Q: The target is TnpV protein from Kribbella, possibly just one domain of it: MNRYATTAMAYFRDYLPTRYAELDDPAEYFRDLGEQIQDRVVDLAPQLAGPDRPGEGFLAKTGRLNAARAQAEELVLSELLYSQKPEHEEQDLDPEAAAYYGDVNRTIQELHDAMKHALDDPEPIGRSSERE

The starting binder is a nanobody: DVQLVESGGGVVQPGGSLRLSCVASGYTSSILGMGWYRQAPGKEREKVAHINSVGRIDYADSAKGRFTISRDESKNTVYLQMNSLRPEDTAAYYCRALTLFRPEAYWGQGTLVTVSS

A model of the two together, with the target as the first chain:
Amino acid sequence: MNRYATTAMAYFRDYLPTRYAELDDPAEYFRDLGEQIQDRVVDLAPQLAGPDRPGEGFLAKTGRLNAARAQAEELVLSELLYSQKPEHEEQDLDPEAAAYYGDVNRTIQELHDAMKHALDDPEPIGRSSERE
Amino acid sequence: DVQLVESGGGVVQPGGSLRLSCVASGYTSSILGMGWYRQAPGKEREKVAHINSVGRIDYADSAKGRFTISRDESKNTVYLQMNSLRPEDTAAYYCRALTLFRPEAYWGQGTLVTVSS
Repeated sequence: MNRYATTAMAYFRDYLPTRYAELDDPAEYFRDLGEQIQDRVVDLAPQLAGPDRPGEGFLAKTGRLNAARAQAEELVLSELLYSQKPEHEEQDLDPEAAAYYGDVNRTIQELHDAMKHALDDPEPIGRSSERE
Repeated sequence: DVQLVESGGGVVQPGGSLRLSCVASGYTSSILGMGWYRQAPGKEREKVAHINSVGRIDYADSAKGRFTISRDESKNTVYLQMNSLRPEDTAAYYCRALTLFRPEAYWGQGTLVTVSS
């Protein structure tokens, strides 16, 4: 499980709790999404950094590569994750709306905790995983 | 929206082979992964195999060593090569796709596999 999967899980928990609850295989969804984000970042970051520059020192090159990676992450996360619009952004809650989102958030926290353990331990996914 | 169409099911003898195909169409650029599930009469639907957009593959224990999932260059068609088929592999086989923007998976209509002498 990569850090982009963890970022996506937290975003769904906080901003997309109904959609999180509707996922029929959350562990597979976030693993697949996280791997797609990582693949896109790995492909994009070198393009943003550009080729090696003559006479560039170690610190200058390191800074350029780090900035390119951060920019790639921002662009890819914006496209693949943050483009999924929050279900609610601010709440002037009436009591019924507050109760509804409370129940949804409780369910999501339970799924999030269960899935976090499954994603951090490759054995719970199944003995036939090709990654073994 | 994504549409999934399975093909390749049929009747085979124990020890035989079949190759299932699933063609995705529509908004296929949103696909995170595709795979196969199956449901035998009176049983719950179970995962068989999954391949994601970067090529990572997962198999259920029942499929490992006998079944192979693969995809074409477009990544819009996935295959399930089933070898050494047994009567307990008899089921309806369903193609399934996960996409970026919809929480529920897309499902095909299914293709029937019957393994009997």

Where do they meet?

A: On a largely acidic, helical surface. Target Glu28, Asp32 and Glu35 face binder Lys47, His50, Asn52, Arg56 and Arg96, while target Tyr29, Leu33 and Leu80 meet binder Leu32 and Leu100. Numbering is sequential along each chain, not an antibody scheme. All structures and outcomes here are computed, with no measurements behind them.

Q: What does Phe101Tyr + Arg102Glu do in CDR3?

A: It is predicted to strengthen binding and becomes the running best. Tyr101 stays against target Gln84 and adds a backbone hydrogen bond to target Arg19. Glu102, unlike the disengaged arginine, touches that same Arg19, plausibly a better charge match despite target Glu22 nearby.

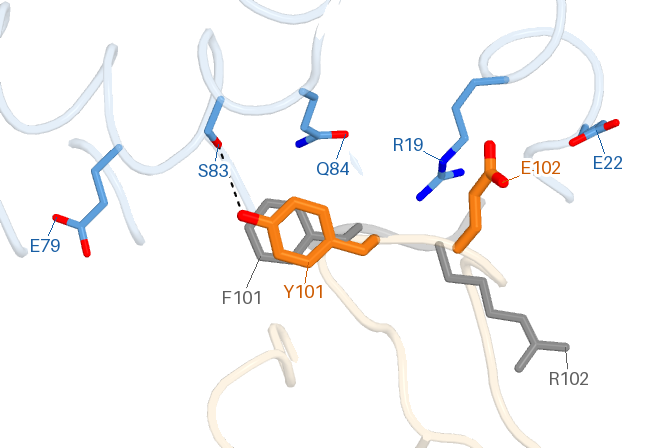
Phe101Tyr + Arg102Glu near target Arg19, Glu22 and Gln84, with old side chains gray, new ones orange and target residues blue. Only one of the repeated predictions is pictured each time, with dashes for its possible hydrogen bonds; the description keeps to bonds found in a majority of the models.

Q: And Arg96Lys + Leu98Phe, also in CDR3?

A: Predicted binding is reduced, so the running best stands. Lys96 keeps the salt bridge to target Glu28 and adds target Asp24. However, Leu98 touches target Glu28, Tyr29 and Asp32, whereas phenylalanine retains only Glu28, suggesting a poorer fit.

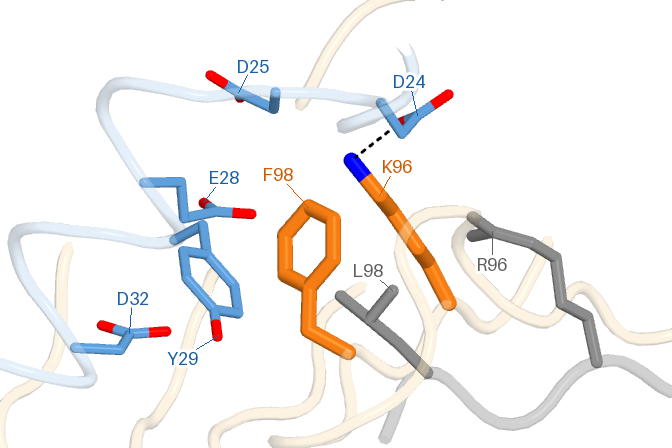
Arg96Lys + Leu98Phe beside target Asp24, Glu28, Tyr29 and Asp32.

Q: How does Gly33Lys + Arg96Tyr fare?

A: It comes out far behind in the prediction and is dropped. In CDR1, Lys33 bridges to target Glu28 and Asp32, where glycine only grazes Asp32. But the binder shifts, and Tyr96, Lys47 and His50 lose their hold on those acids. The lysine may displace existing partners.

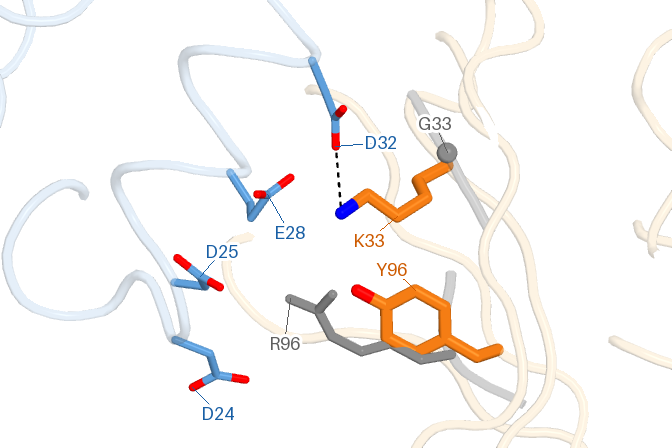
Gly33Lys + Arg96Tyr with target Glu28 and Asp32.

Q: What about Ile57Thr + Leu100Pro?

A: Predicted binding is improved, making this the running best. Neither residue at CDR2 position 57 steadily touches the target. Pro100 keeps target Leu80, loses Leu33, and trades backbone hydrogen bonds to target Arg19 and Tyr29 for one to Gln84. Binder Ile31 and Ser53 gain hydrogen bonds to target Gln36, so the benefit may be indirect.

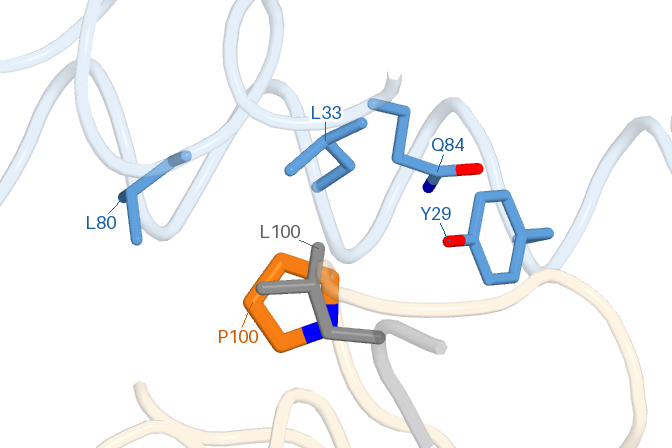
Leu100Pro among target Tyr29, Leu33, Leu80 and Gln84.

Q: What follows from Pro100Val + Glu104Pro?

A: The calculation favors it, and both replacements join the running best. In a shifted pose, Val100 touches target Leu33 as well as Leu80, and its backbone bonds to target Tyr29 and Gln84. Pro104 rests on target Leu23 and removes a negative charge near target Glu22. Either replacement could help.

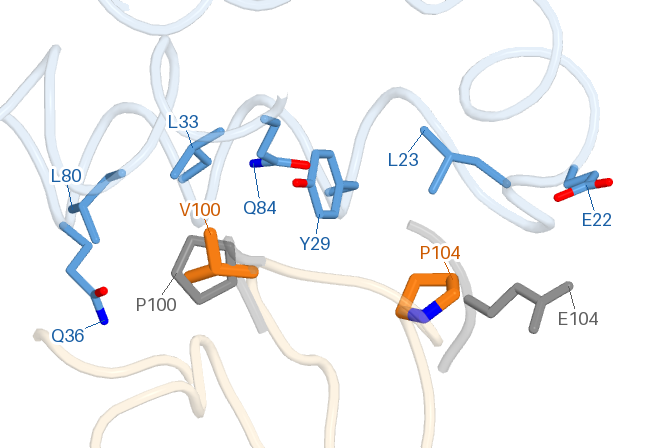
Pro100Val + Glu104Pro with target Glu22, Leu23, Tyr29, Leu33 and Leu80.

Q: How about Arg96Tyr + Pro104Phe?

A: Predicted binding is much weaker, and neither is kept. The nanobody docks differently: Tyr96 meets target Leu75 instead of bridging to Glu28, and Phe104 meets target Arg40 and Asp43 instead of Leu23. Losing the charge at 96 may loosen the original arrangement.

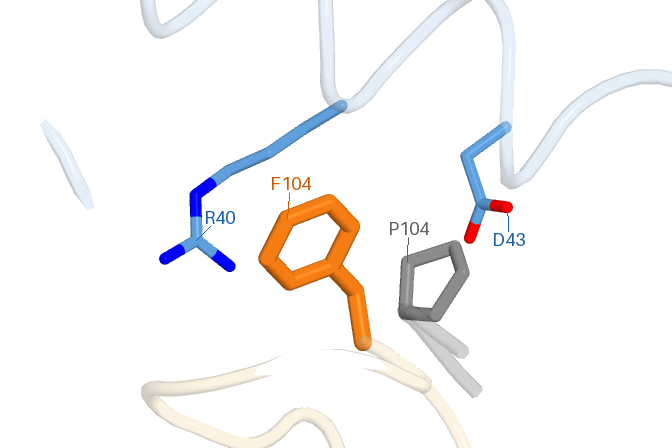
Pro104Phe near target Arg40 and Asp43, with the old binder laid onto the new pose.

Q: What does Ser53Glu + Leu98Thr give?

A: It is strongly disfavored by the calculation and set aside. No reliable complex emerges, so explanations are tentative. Ser53 in CDR2 normally hydrogen-bonds to target Gln36; glutamate brings negative charge toward an acidic helix, while threonine offers less nonpolar surface than Leu98.

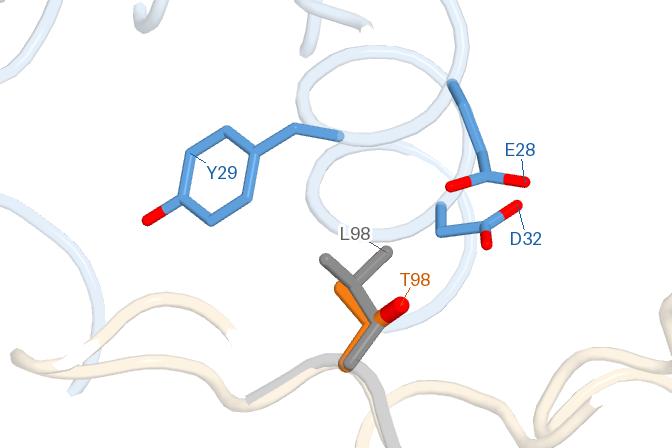
Leu98Thr by target Glu28, Tyr29 and Asp32, with the variant laid onto the earlier design's pose.

Q: And Leu32Met + Val100Gly?

A: This variant is predicted to weaken binding greatly and is not retained. Binder Leu32 and Val100 together cover target Tyr29, Leu33 and Leu80. After replacement the binder moves, with Met32 against the target's Tyr100 and Tyr101, and Gly100 just brushing the latter. The original nonpolar contacts probably help position the nanobody.

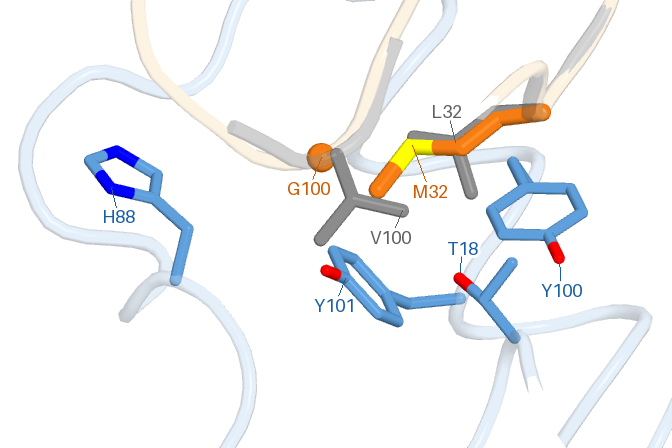
Leu32Met + Val100Gly near target Tyr100 and Tyr101, with the old binder laid onto the new pose.

Q: What happens with Leu98Gly + Tyr101Phe?

A: It comes out behind in the prediction, leaving the running best in place. Glycine gives up Leu98's contacts. Phe101 touches target Leu80 and Gln84 but lacks the hydroxyl for bonding to target Glu79's backbone. The pose shifts, and binder Glu102 loses its salt bridge to target Arg19.

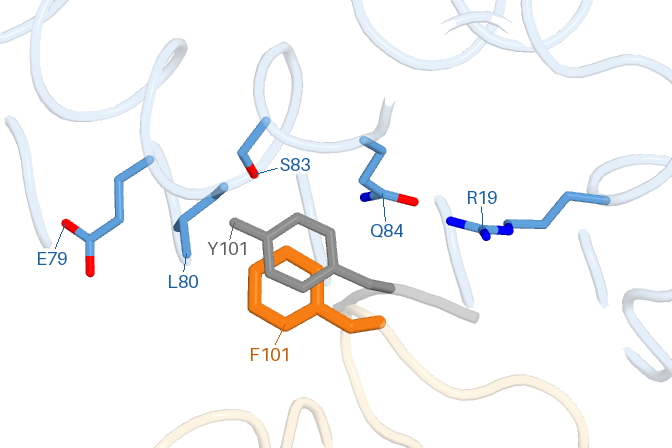
Tyr101Phe with target Arg19, Glu79, Leu80 and Gln84.

Q: How does Val100Ile + Glu102Arg compare?

A: Predicted binding is essentially unchanged, so the running best stays. Ile100 makes backbone hydrogen bonds to target Arg19 and Tyr29 but loses valine's nonpolar contacts. Arg102 bridges to target Glu22 instead of Arg19. Between those opposite charges, either sign apparently finds both attraction and repulsion.

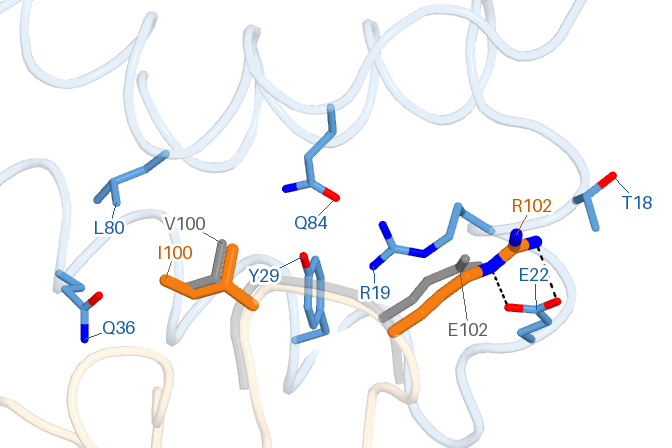
Val100Ile + Glu102Arg near target Arg19, Glu22 and Tyr29.

Q: What about Arg56Tyr + Arg96Lys?

A: Predicted binding is weaker, and the pair is dropped. In CDR2, Tyr56 still touches target Arg31, without arginine's like charge, but forfeits the salt bridge to target Glu35. Lys96 pairs with target Asp24 instead of Glu28. Releasing those glutamates may outweigh the relief from repulsion.

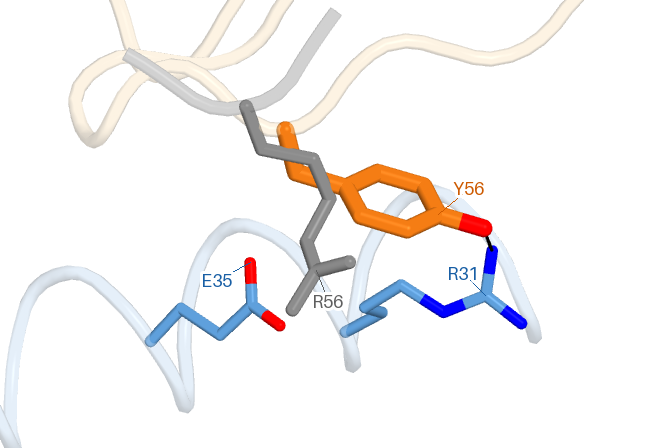
Arg56Tyr beside target Arg31 and Glu35.

Q: And Arg56Leu + Leu98Tyr?

A: The calculation strongly disfavors it, so neither carries forward. With no dependable placement, new contacts cannot be read. Leu56 cannot form a salt bridge with target Glu35, and tyrosine may fit poorly where Leu98 lies against target Glu28, Tyr29 and Asp32.

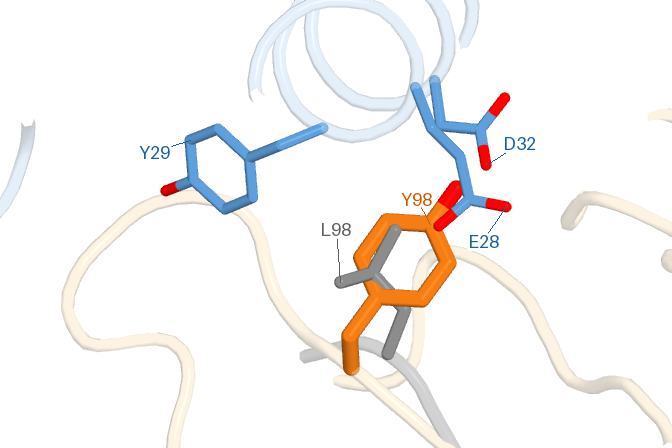
Leu98Tyr near target Glu28, Tyr29 and Asp32, with the variant laid onto the earlier design's pose.

Q: What does His50Phe + Pro104Leu do?

A: Predicted binding is sharply reduced, and the variant is discarded. Its docking is uncertain. Phenylalanine cannot reproduce the hydrogen bond from His50 in CDR2 to target Asp32, and leucine removes proline's backbone constraint beside target Leu23. Either might be responsible.

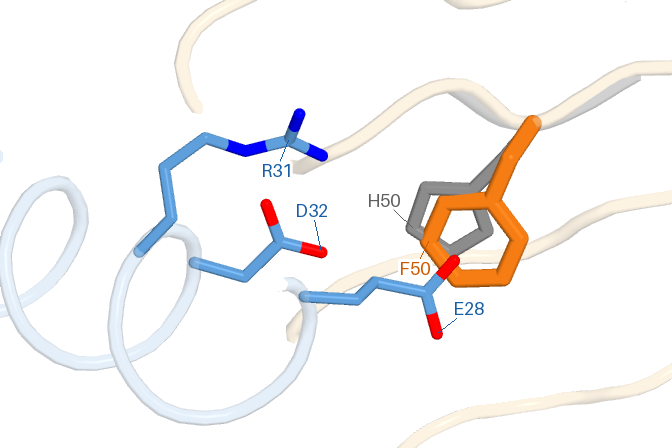
His50Phe by target Glu28, Arg31 and Asp32, with the variant laid onto the earlier design's pose.

Q: How does Val100Arg + Glu102Arg fare?

A: It falls far behind in the prediction and is not kept. No trustworthy pose appears, but the variant with Ile100 also carries Arg102 and holds level, which points to Arg100. A long, charged side chain probably suits target Leu33 and Leu80 poorly.

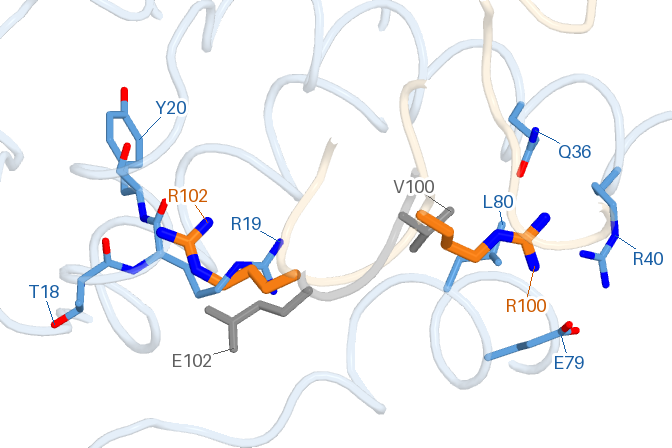
Val100Arg + Glu102Arg near target Arg19 and Leu80, with the variant laid onto the earlier design's pose.

Q: And Arg56Lys + Arg96His?

A: It is predicted to weaken binding, so the running best remains. Lys56 preserves the salt bridge to target Glu35, but His96, shorter than arginine and mostly neutral, only skims target Asp24 and Glu28. That lost bridge is the likelier cause.

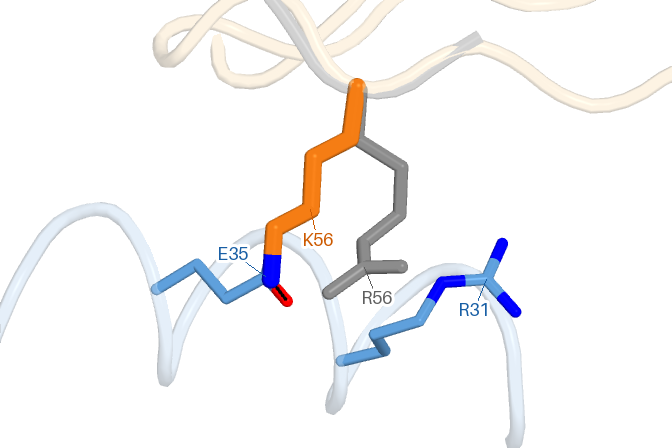
Arg56Lys with target Arg31 and Glu35.

Q: Which design is best overall?

A: The one carrying Ile57Thr + Leu100Val + Phe101Tyr + Arg102Glu + Glu104Pro, with a confidently modelled interface and predicted binding far stronger than at the start.

Its sequence is: DVQLVESGGGVVQPGGSLRLSCVASGYTSSILGMGWYRQAPGKEREKVAHINSVGRTDYADSAKGRFTISRDESKNTVYLQMNSLRPEDTAAYYCRALTVYEPPAYWGQGTLVTVSS

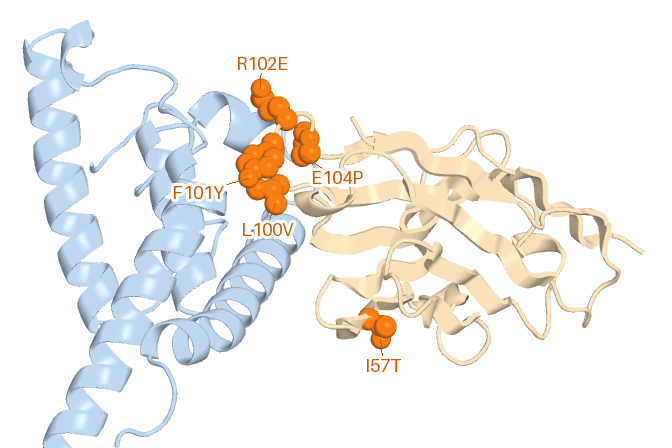
The whole final complex, with the target pale blue, the binder pale orange and side chains that differ from the start as orange spheres.

Q: What does this target want from a binder?

A: The predictions favor positive and polar partners for its acidic helix: binder Lys47 and Arg96 at target Glu28, His50 and Asn52 at target Asp32, Arg56 at target Glu35, and Ser53 at target Gln36. They also favor aliphatic side chains at binder Leu32, Leu98 and Val100, around target Tyr29, Leu33 and Leu80. Binder Tyr101 supplies a hydrogen bond to target Glu79's backbone, Pro104 meets target Leu23, and position 102 appears to tolerate either charge.

They argue against replacing binder Arg56 or Arg96, putting aromatic or smaller residues at 98, or placing glycine or arginine at 100. Because the replacements come in pairs, most of these individual preferences remain inferences.